The target is the HPt domain-containing protein from Cyanophyceae.

Target sequence: MSQDQEWLVRLQFLEEAQEYLSTMESELLGLSSKGVTQEGYNSILRAAHSIKGGSALMGFAELSQVAHRLEDFFKVLRAGSSS

Starting nanobody, numbered in sequence from its first residue: QVQLVESGGGSVQAGGSLRLSCAASGNISSLKAMGWFRQAPGKEREGVAALFTGDGTTYYADSVKGRFTVSLDNAKNTVYLQMNSLKPEDTALYYCAAAELVNRLLILDPLVYQYWGQGTQVTVSA

Modelled complex:
Amino acid sequence: MSQDQEWLVRLQFLEEAQEYLSTMESELLGLSSKGVTQEGYNSILRAAHSIKGGSALMGFAELSQVAHRLEDFFKVLRAGSSS
Amino acid sequence: QVQLVESGGGSVQAGGSLRLSCAASGNISSLKAMGWFRQAPGKEREGVAALFTGDGTTYYADSVKGRFTVSLDNAKNTVYLQMNSLKPEDTALYYCAAAELVNRLLILDPLVYQYWGQGTQVTVSA
């Protein structure tokens, strides 16, 4: 992969990560009024998984570690709110 | 809300071909990725082929490169998987999947996909 292609891939990932974070924020903003649905937890978990995996591949170790902790946290919350 | 309906599965002898179709309906303008996944008995679901709807870039698992082609017909909102030179190890339940938000690096990772079809069986006999 050329230097230009590596840079482009990293920029695309960071843009996508911002979209994932916006999704998580949107789901969480409704928390006090209506809680998070199972679909909402799944959306948050997909976002966290995506940031974790992409960050690890791009060498953003701290971001990957934070996303991993968020993923674990929301897995627990989803399990406690099921059915 | 997106519904995905697969078709085209069946039985074929090794070396044969099949074409899978996945019709998408609902809020399909929001989708950024569509693709095909498969699960053989006793194995985890794995990515086979996918495309990024924005620029049409396609991605393939190494095991299917050169044999399978994924394509999108925007007029019919249908994703196809052309499977040529089929092998017994291609035997699996094949799923269509779609996502509104996708990391290009993980486009073949089933955990990032939001919408799933029911699956269509492909069986390849020796």

Everything here, from the structures to the shifts in binding, was computed and not measured.

The first mutant carried asparagine 103 to leucine, in CDR3, the nanobody's longest loop. In the template, Asn103 lay against the target's Phe13 and Tyr20, its backbone hydrogen-bonded to Tyr20, and its side chain hydrogen-bonded to the backbone of Ser50. Predicted affinity was about the same, so the template was kept. Leu103 rested on Phe13, Glu16, Tyr20 and Ser50, but both of Asn103's hydrogen bonds were gone. The added greasy contact probably offset their loss.

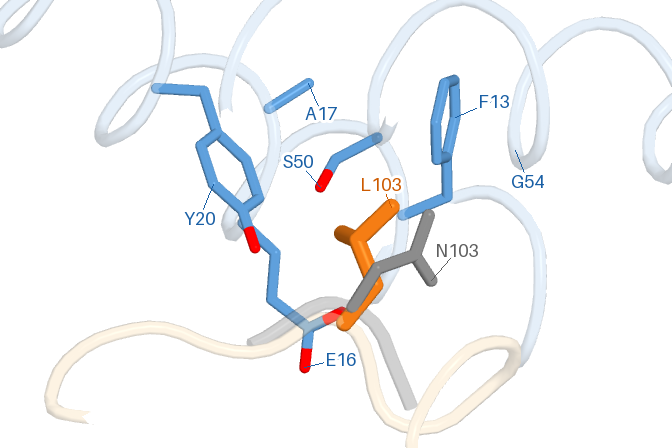
Asparagine 103 to leucine near target residues Phe13, Glu16, Tyr20 and Ser50, with the old side chain in gray, the new one in orange and the target in blue. Dashes in these pictures mark polar contacts in a single prediction; a bond that most other predictions lack is treated as absent in the text.

The next mutant paired two CDR3 mutations, leucine 105 to tyrosine and glutamine 114 to arginine. Leu105 sat on the target's Leu57 and Met58, while Gln114 lay against its Arg46. Predicted binding was stronger, and this mutant became the new template. Tyr105 kept both contacts and added Val9. Arg114 formed a salt bridge with the target's Glu39, though it also sat close to Arg46, which carries the same charge. The new salt bridge may have helped, but the two mutations were not separated. Elsewhere, the binder's Lys32 lost its salt bridge with Glu19, and Asn103 lost its contact with Phe13.

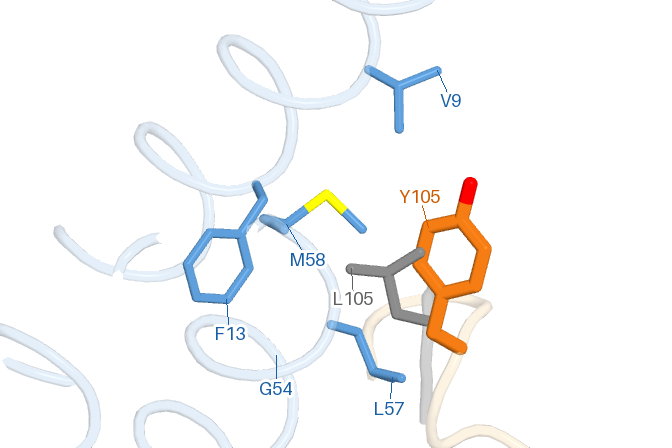
Leucine 105 to tyrosine near target residues Val9, Leu57 and Met58.

Leucine 101 to glutamate came next, also in CDR3. Leu101 nestled against the target's Glu19 and Tyr20. The mutation was predicted to be damaging, and the template stayed. The model could not place Glu101 reliably, so no new contacts can be read. A likely reason is charge: the mutation put a negative side chain beside the target's negative Glu19.

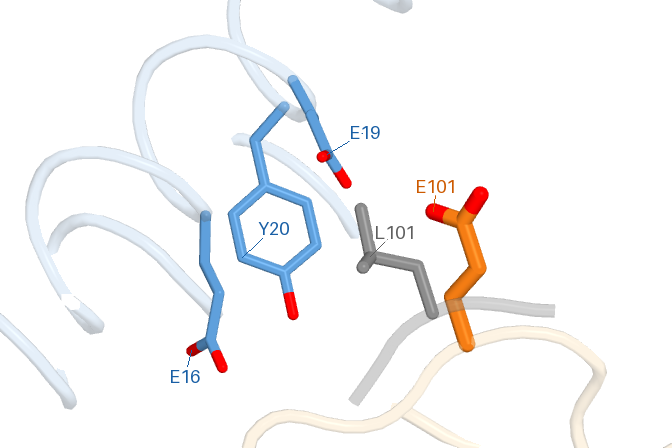
Leucine 101 to glutamate near target residues Glu16, Glu19 and Tyr20.

Another mutant changed tyrosine 105 to valine. Tyr105 was covering the target's Val9, Leu57 and Met58. The mutation was predicted to be tolerated, with no real change in affinity, and the template was not replaced. Val105 still touched Leu57 and Met58 but no longer reached Val9, as expected of a smaller side chain. Lys32 regained its salt bridge with Glu19, and the backbones of Leu101 and Val102 both hydrogen-bonded to Tyr20, which may have made up for the lost contact.

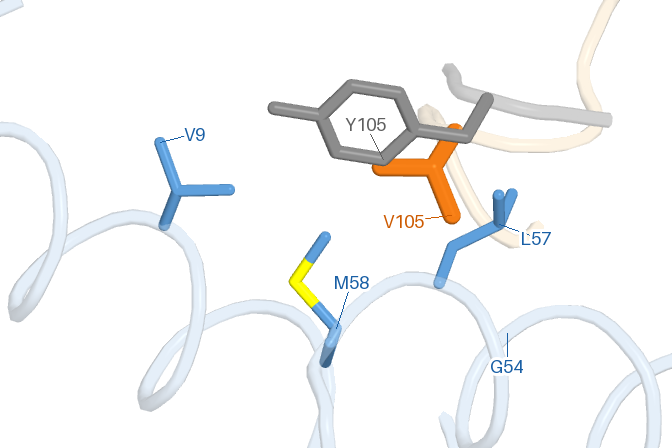
Tyrosine 105 to valine near target residues Val9, Leu57 and Met58.

Leucine 111 to serine moved to the far part of CDR3, where Leu111 leaned on the target's His49. This mutant ranked lower, and the template carried on unchanged. Ser111 had no dependable position in the model. Serine is much smaller than leucine and probably left His49 poorly covered.

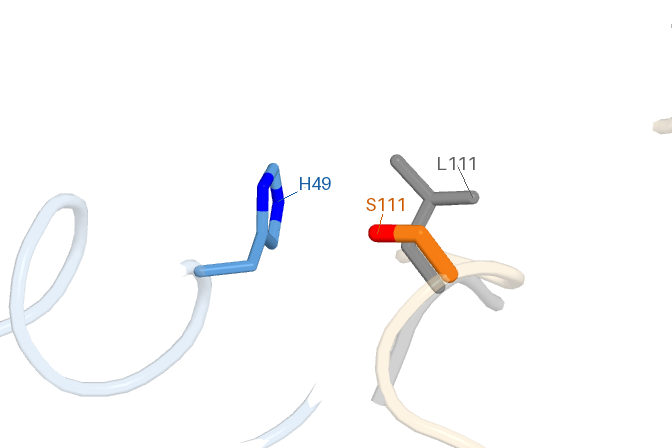
Leucine 111 to serine near target residue His49.

The following mutant combined leucine 101 to phenylalanine with arginine 104 to alanine. Leu101 was packed against Glu19 and Tyr20 of the target, whereas Arg104 only grazed Val9. Predicted affinity decreased, so neither mutation was kept. Neither new side chain was placed with confidence. Phenylalanine is bulkier than leucine and may not have fitted the same space, but the loss of Arg104 could also have contributed.

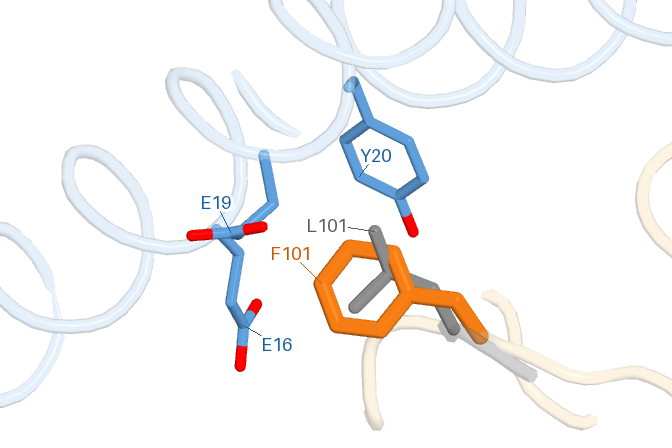
Leucine 101 to phenylalanine near target residues Glu16, Glu19 and Tyr20.

Leucine 101 to valine tested a smaller greasy side chain in the same place, against the target's Glu19 and Tyr20. Predicted binding was weaker, and the template held its place. The position of Val101 was again too uncertain to interpret. Valine is shorter than leucine, so it may simply have filled the space less well.

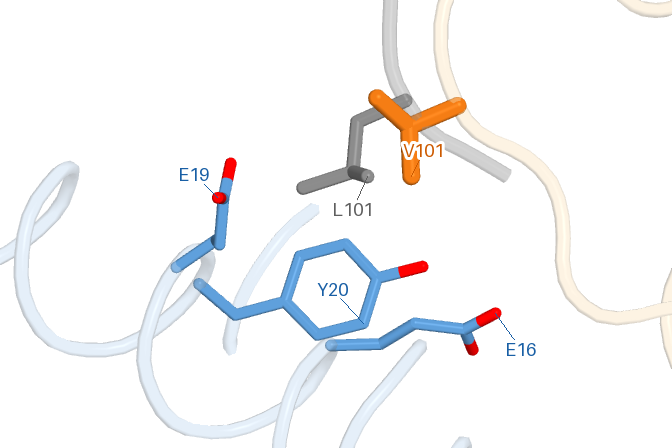
Leucine 101 to valine near target residues Glu16, Glu19 and Tyr20.

Two CDR3 mutations then came together: leucine 101 to serine and aspartate 109 to asparagine. Leu101 had the same two neighbors as before, and Asp109 made a hydrogen bond to the target's His49. Predicted affinity was far lower, and the template remained. The model gave no trustworthy placement for either new residue. Serine gives up leucine's greasy bulk and asparagine gives up aspartate's negative charge; either loss, or both, could be behind the drop.

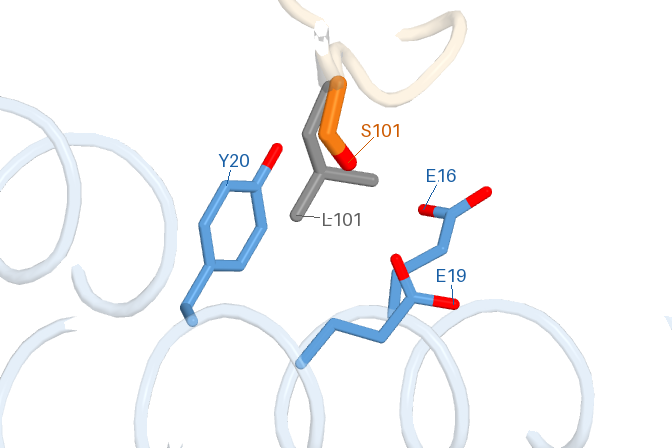
Leucine 101 to serine, laid onto the earlier design's pose, near target residues Glu16, Glu19 and Tyr20.

Tyrosine 113 to glutamate and arginine 114 to tryptophan followed, near the end of CDR3. Tyr113 skirted the target's Arg46. Arg114 held the salt bridge with Glu39 and also lay against Arg46. The pair was predicted to be severely damaging and was dropped. Neither replacement settled into a clear position. Tryptophan has no positive charge with which to pair with Glu39, a plausible cause, though the change at 113 was never tested alone.

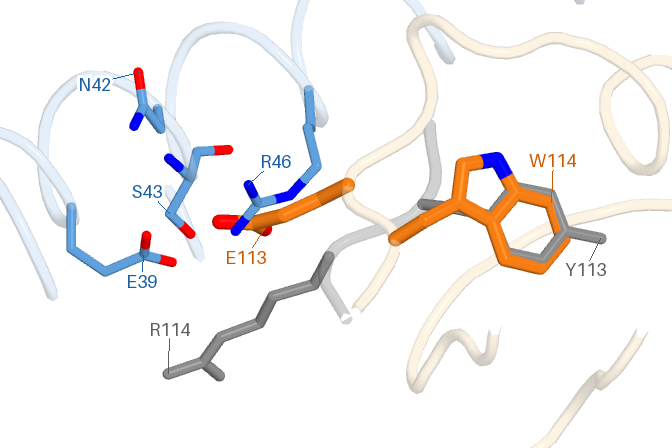
Tyrosine 113 to glutamate and arginine 114 to tryptophan, laid onto the earlier design's pose, near target residues Glu39 and Arg46.

The next mutant joined asparagine 103 to threonine with tyrosine 105 to leucine, which restored the starting residue at 105. In the template, Asn103 hydrogen-bonded to the target's Tyr20 through its backbone, and Tyr105 lay over Val9, Leu57 and Met58. Predicted affinity was far higher, and this mutant became the template. Thr103 kept the backbone bond, touched Tyr20 and added a hydrogen bond to Glu16. Leu105 now sat against Phe13, Gly54 and Met58, and Lys32 regained its salt bridge with Glu19. The extra polar contact with Glu16 may have contributed, but the gain belongs to the pair.

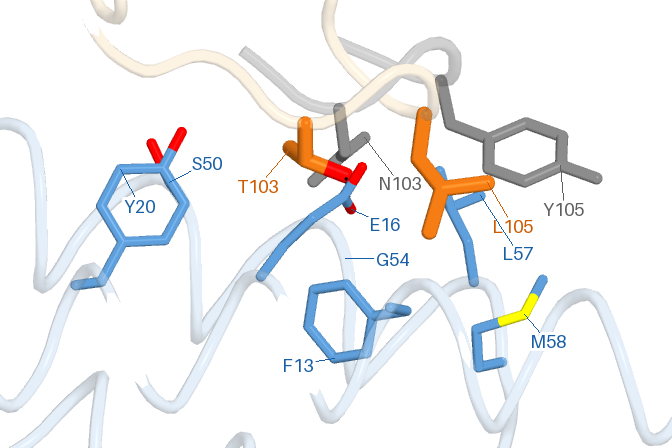
Asparagine 103 to threonine and tyrosine 105 to leucine near target residues Phe13, Glu16, Tyr20, Gly54 and Met58.

Isoleucine 107 to proline changed a CDR3 residue that had no lasting contact with the target. The mutation was predicted to be advantageous, and it was carried forward in a new template. Pro107 did not touch the target either. Nearby, Val112 gained contact with Ser50, while Thr103 lost its packing against Tyr20 but kept its hydrogen bonds. Proline is rigid, so it may have helped by steadying the loop.

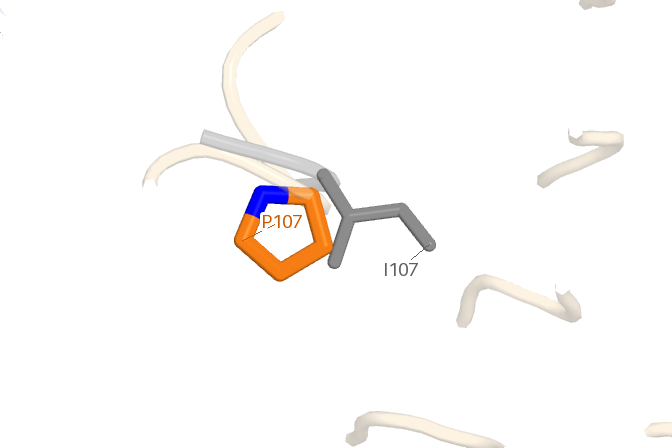
Isoleucine 107 to proline, with no target residue close enough to be drawn.

Leucine 111 to glutamine returned to the residue resting on the target's His49. Predicted affinity was essentially unchanged, and the template was retained. Gln111 still covered His49 and also hydrogen-bonded to it, while the backbone of Leu101 gained a hydrogen bond to Tyr20. Glutamine is long enough to keep the contact and polar enough to add a bond, which may have balanced the loss of greasy surface.

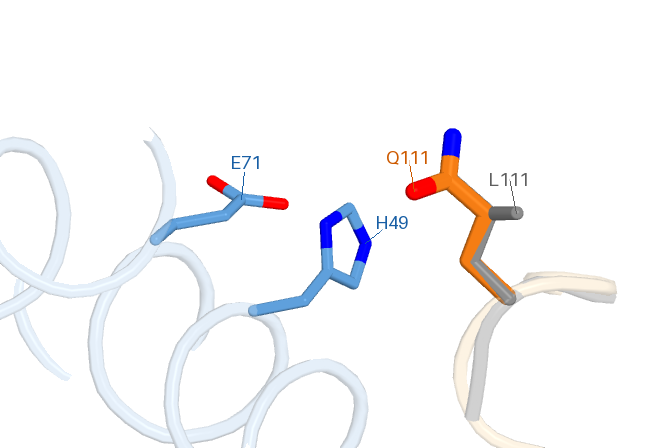
Leucine 111 to glutamine near target residues His49 and Glu71.

Another pair was threonine 103 to glutamine with arginine 104 to serine. Thr103 was hydrogen-bonded to the target's Glu16 and, through its backbone, to Tyr20; Arg104 used its backbone to bond to Glu16. This mutant ranked far lower, leaving the template in place. Yet the modelled contacts looked rich. Gln103 kept the backbone bond, touched Tyr20 and bonded to the backbone of Ser50, and Ser104 bonded to Glu16 through both backbone and side chain. Thr103's bond to Glu16 was gone, but the contacts as a whole do not explain so large a drop.

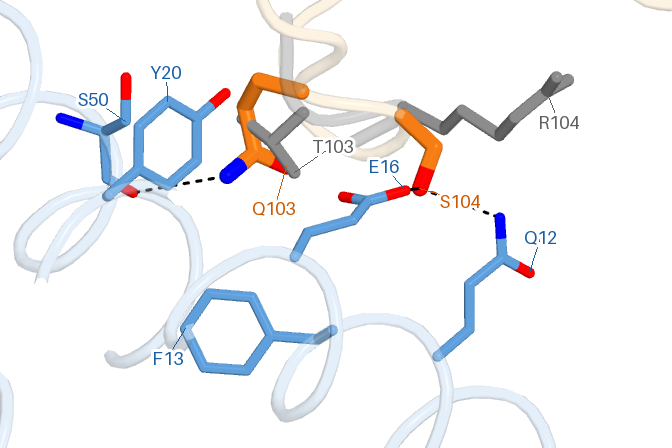
Threonine 103 to glutamine and arginine 104 to serine near target residues Glu16, Tyr20 and Ser50.

Leucine 106 to glycine was made alone. Leu106, in the middle of CDR3, was packed against the target's Gly53. The mutation was predicted to be highly damaging, and the template stood. Gly106 made no lasting contact, and Val112 lost its hold on Ser50. Glycine has no side chain, so the likely cause is the loss of leucine's greasy bulk.

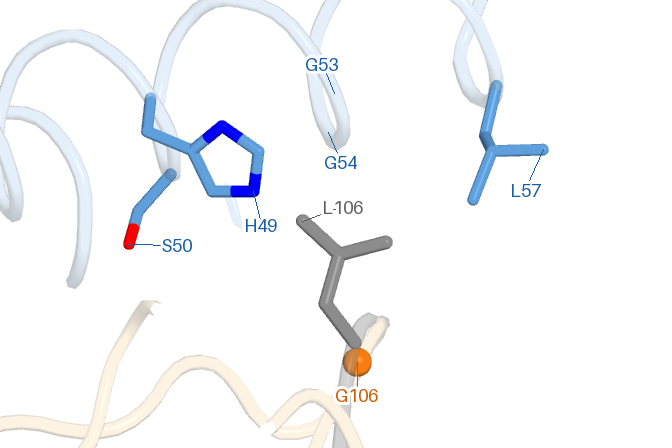
Leucine 106 to glycine near target residues Ser50, Gly53 and Gly54.

Valine 112 to threonine and arginine 114 to leucine were then combined. Val112 touched the target's Ser50, and Arg114 paired with Glu39 beside Arg46. Predicted binding was much weaker, and both mutations were discarded. Neither new side chain could be placed reliably. Leucine cannot form a salt bridge with Glu39, which probably mattered, although the share due to Thr112 is unknown.

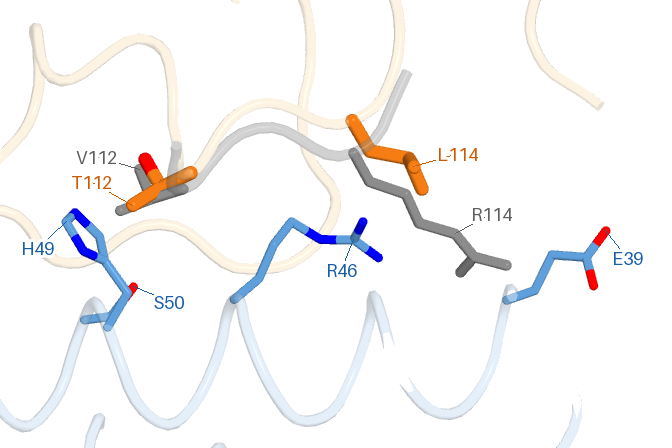
Valine 112 to threonine and arginine 114 to leucine near target residues Glu39, Arg46 and Ser50.

Arginine 114 to tyrosine altered that position on its own, again replacing the residue paired with the target's Glu39. Predicted affinity fell sharply, and the template was kept. Tyr114 still hydrogen-bonded to Glu39 and lay against Arg46, and Leu101 gained a backbone bond to Tyr20. What was missing was the positive charge, suggesting that a neutral hydrogen bond was a poor substitute for the salt bridge.

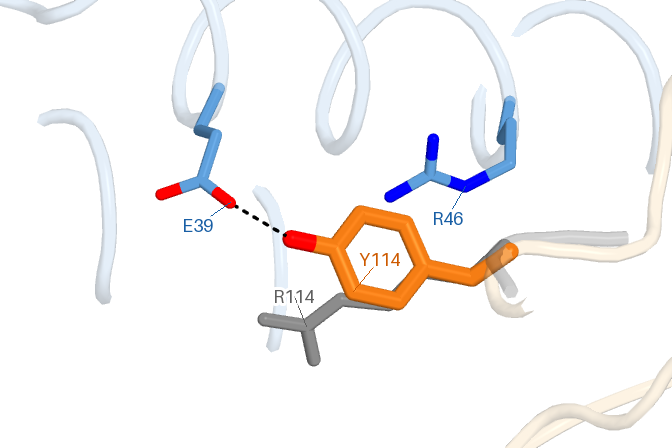
Arginine 114 to tyrosine near target residues Glu39 and Arg46.

The next mutant joined lysine 32 to valine, in CDR1, with aspartate 109 to tyrosine, in CDR3. Lys32 was only loosely near the target's Glu19, while Asp109 hydrogen-bonded to His49 and rested on it. Predicted affinity was far lower, and the template did not change. Neither Val32 nor Tyr109 had a well-defined position. Losing aspartate's small, charged side chain beside His49 may have been costly, but the effect of the lysine change cannot be separated.

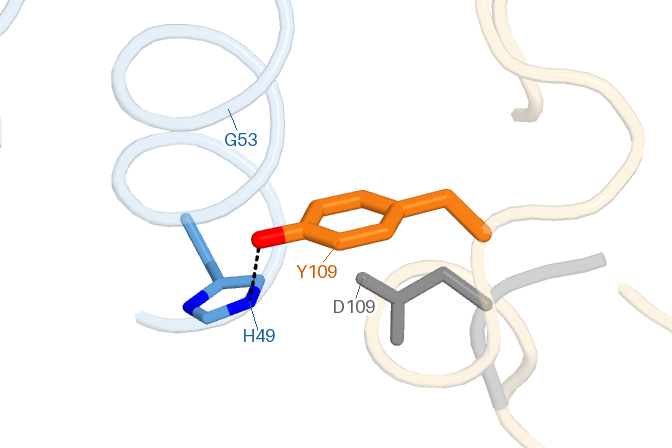
Aspartate 109 to tyrosine near target residues His49 and Gly53.

Valine 102 to proline was paired with leucine 111 to methionine. Val102 made only slight contact with the target's Glu16 and Tyr20, and Leu111 covered His49. The pair ranked far lower, and the template was left as it was. Pro102 touched Glu16 and Glu19 and hydrogen-bonded to Tyr20 through its backbone, and Met111 still covered His49. However, Thr103 lost its bonds to Glu16 and Tyr20, and Arg104 lost its backbone bond to Glu16. Rigid proline may have shifted its neighbors.

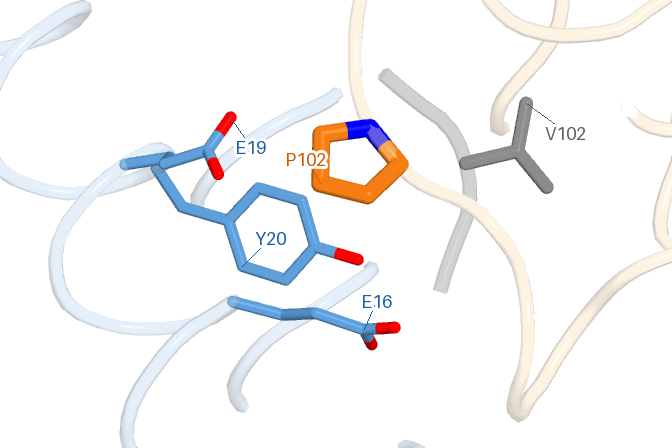
Valine 102 to proline near target residues Glu16, Glu19 and Tyr20.

The best design of the run was therefore the proline 107 mutant. It differs from the starting nanobody by threonine 103, proline 107 and arginine 114, and its predicted affinity is far higher.

Final design: QVQLVESGGGSVQAGGSLRLSCAASGNISSLKAMGWFRQAPGKEREGVAALFTGDGTTYYADSVKGRFTVSLDNAKNTVYLQMNSLKPEDTALYYCAAAELVTRLLPLDPLVYRYWGQGTQVTVSA

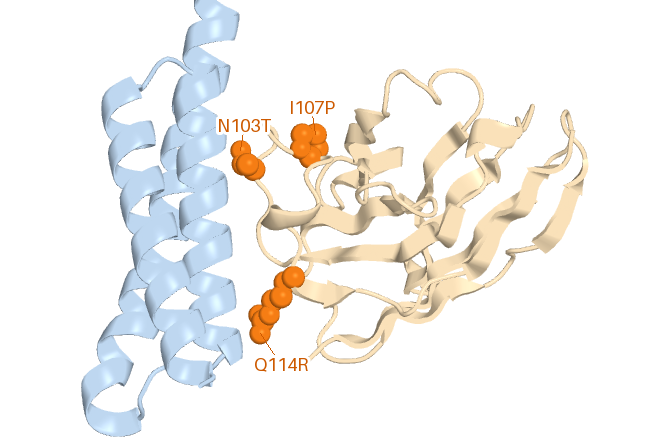
The whole final complex, with the target in pale blue, the binder in pale orange and the side chains that differ from the start as orange spheres.

On this helical surface, the predictions favor a CDR3 that combines greasy contacts with a few well-placed polar ones. Position 101 wants leucine against Glu19 and Tyr20: glutamate and valine each did worse alone, as did phenylalanine and serine in pairs. Leucine 106 matters too, since glycine was very costly. Position 105 is more forgiving among greasy side chains. Valine matched tyrosine there, and leucine is in the best design, though it returned together with threonine 103.

Position 114 favors arginine, whose positive charge meets Glu39. Tyrosine was far worse alone, and tryptophan and leucine were far worse in pairs. At 103, threonine bonded to Glu16 looks favorable, but it was never tested alone. Position 111 needs enough length to cover His49: leucine and glutamine ranked alike, while serine fell short. Aspartate 109 is worth keeping for its bond to His49, though both of its replacements came with a second mutation.

Proline helped at 107, away from the target, but the pair that placed it at 102 did badly. What the predictions advise against is shrinking the leucines at 101 and 106, giving up the positive charge at 114, or judging a mutant by its number of contacts alone.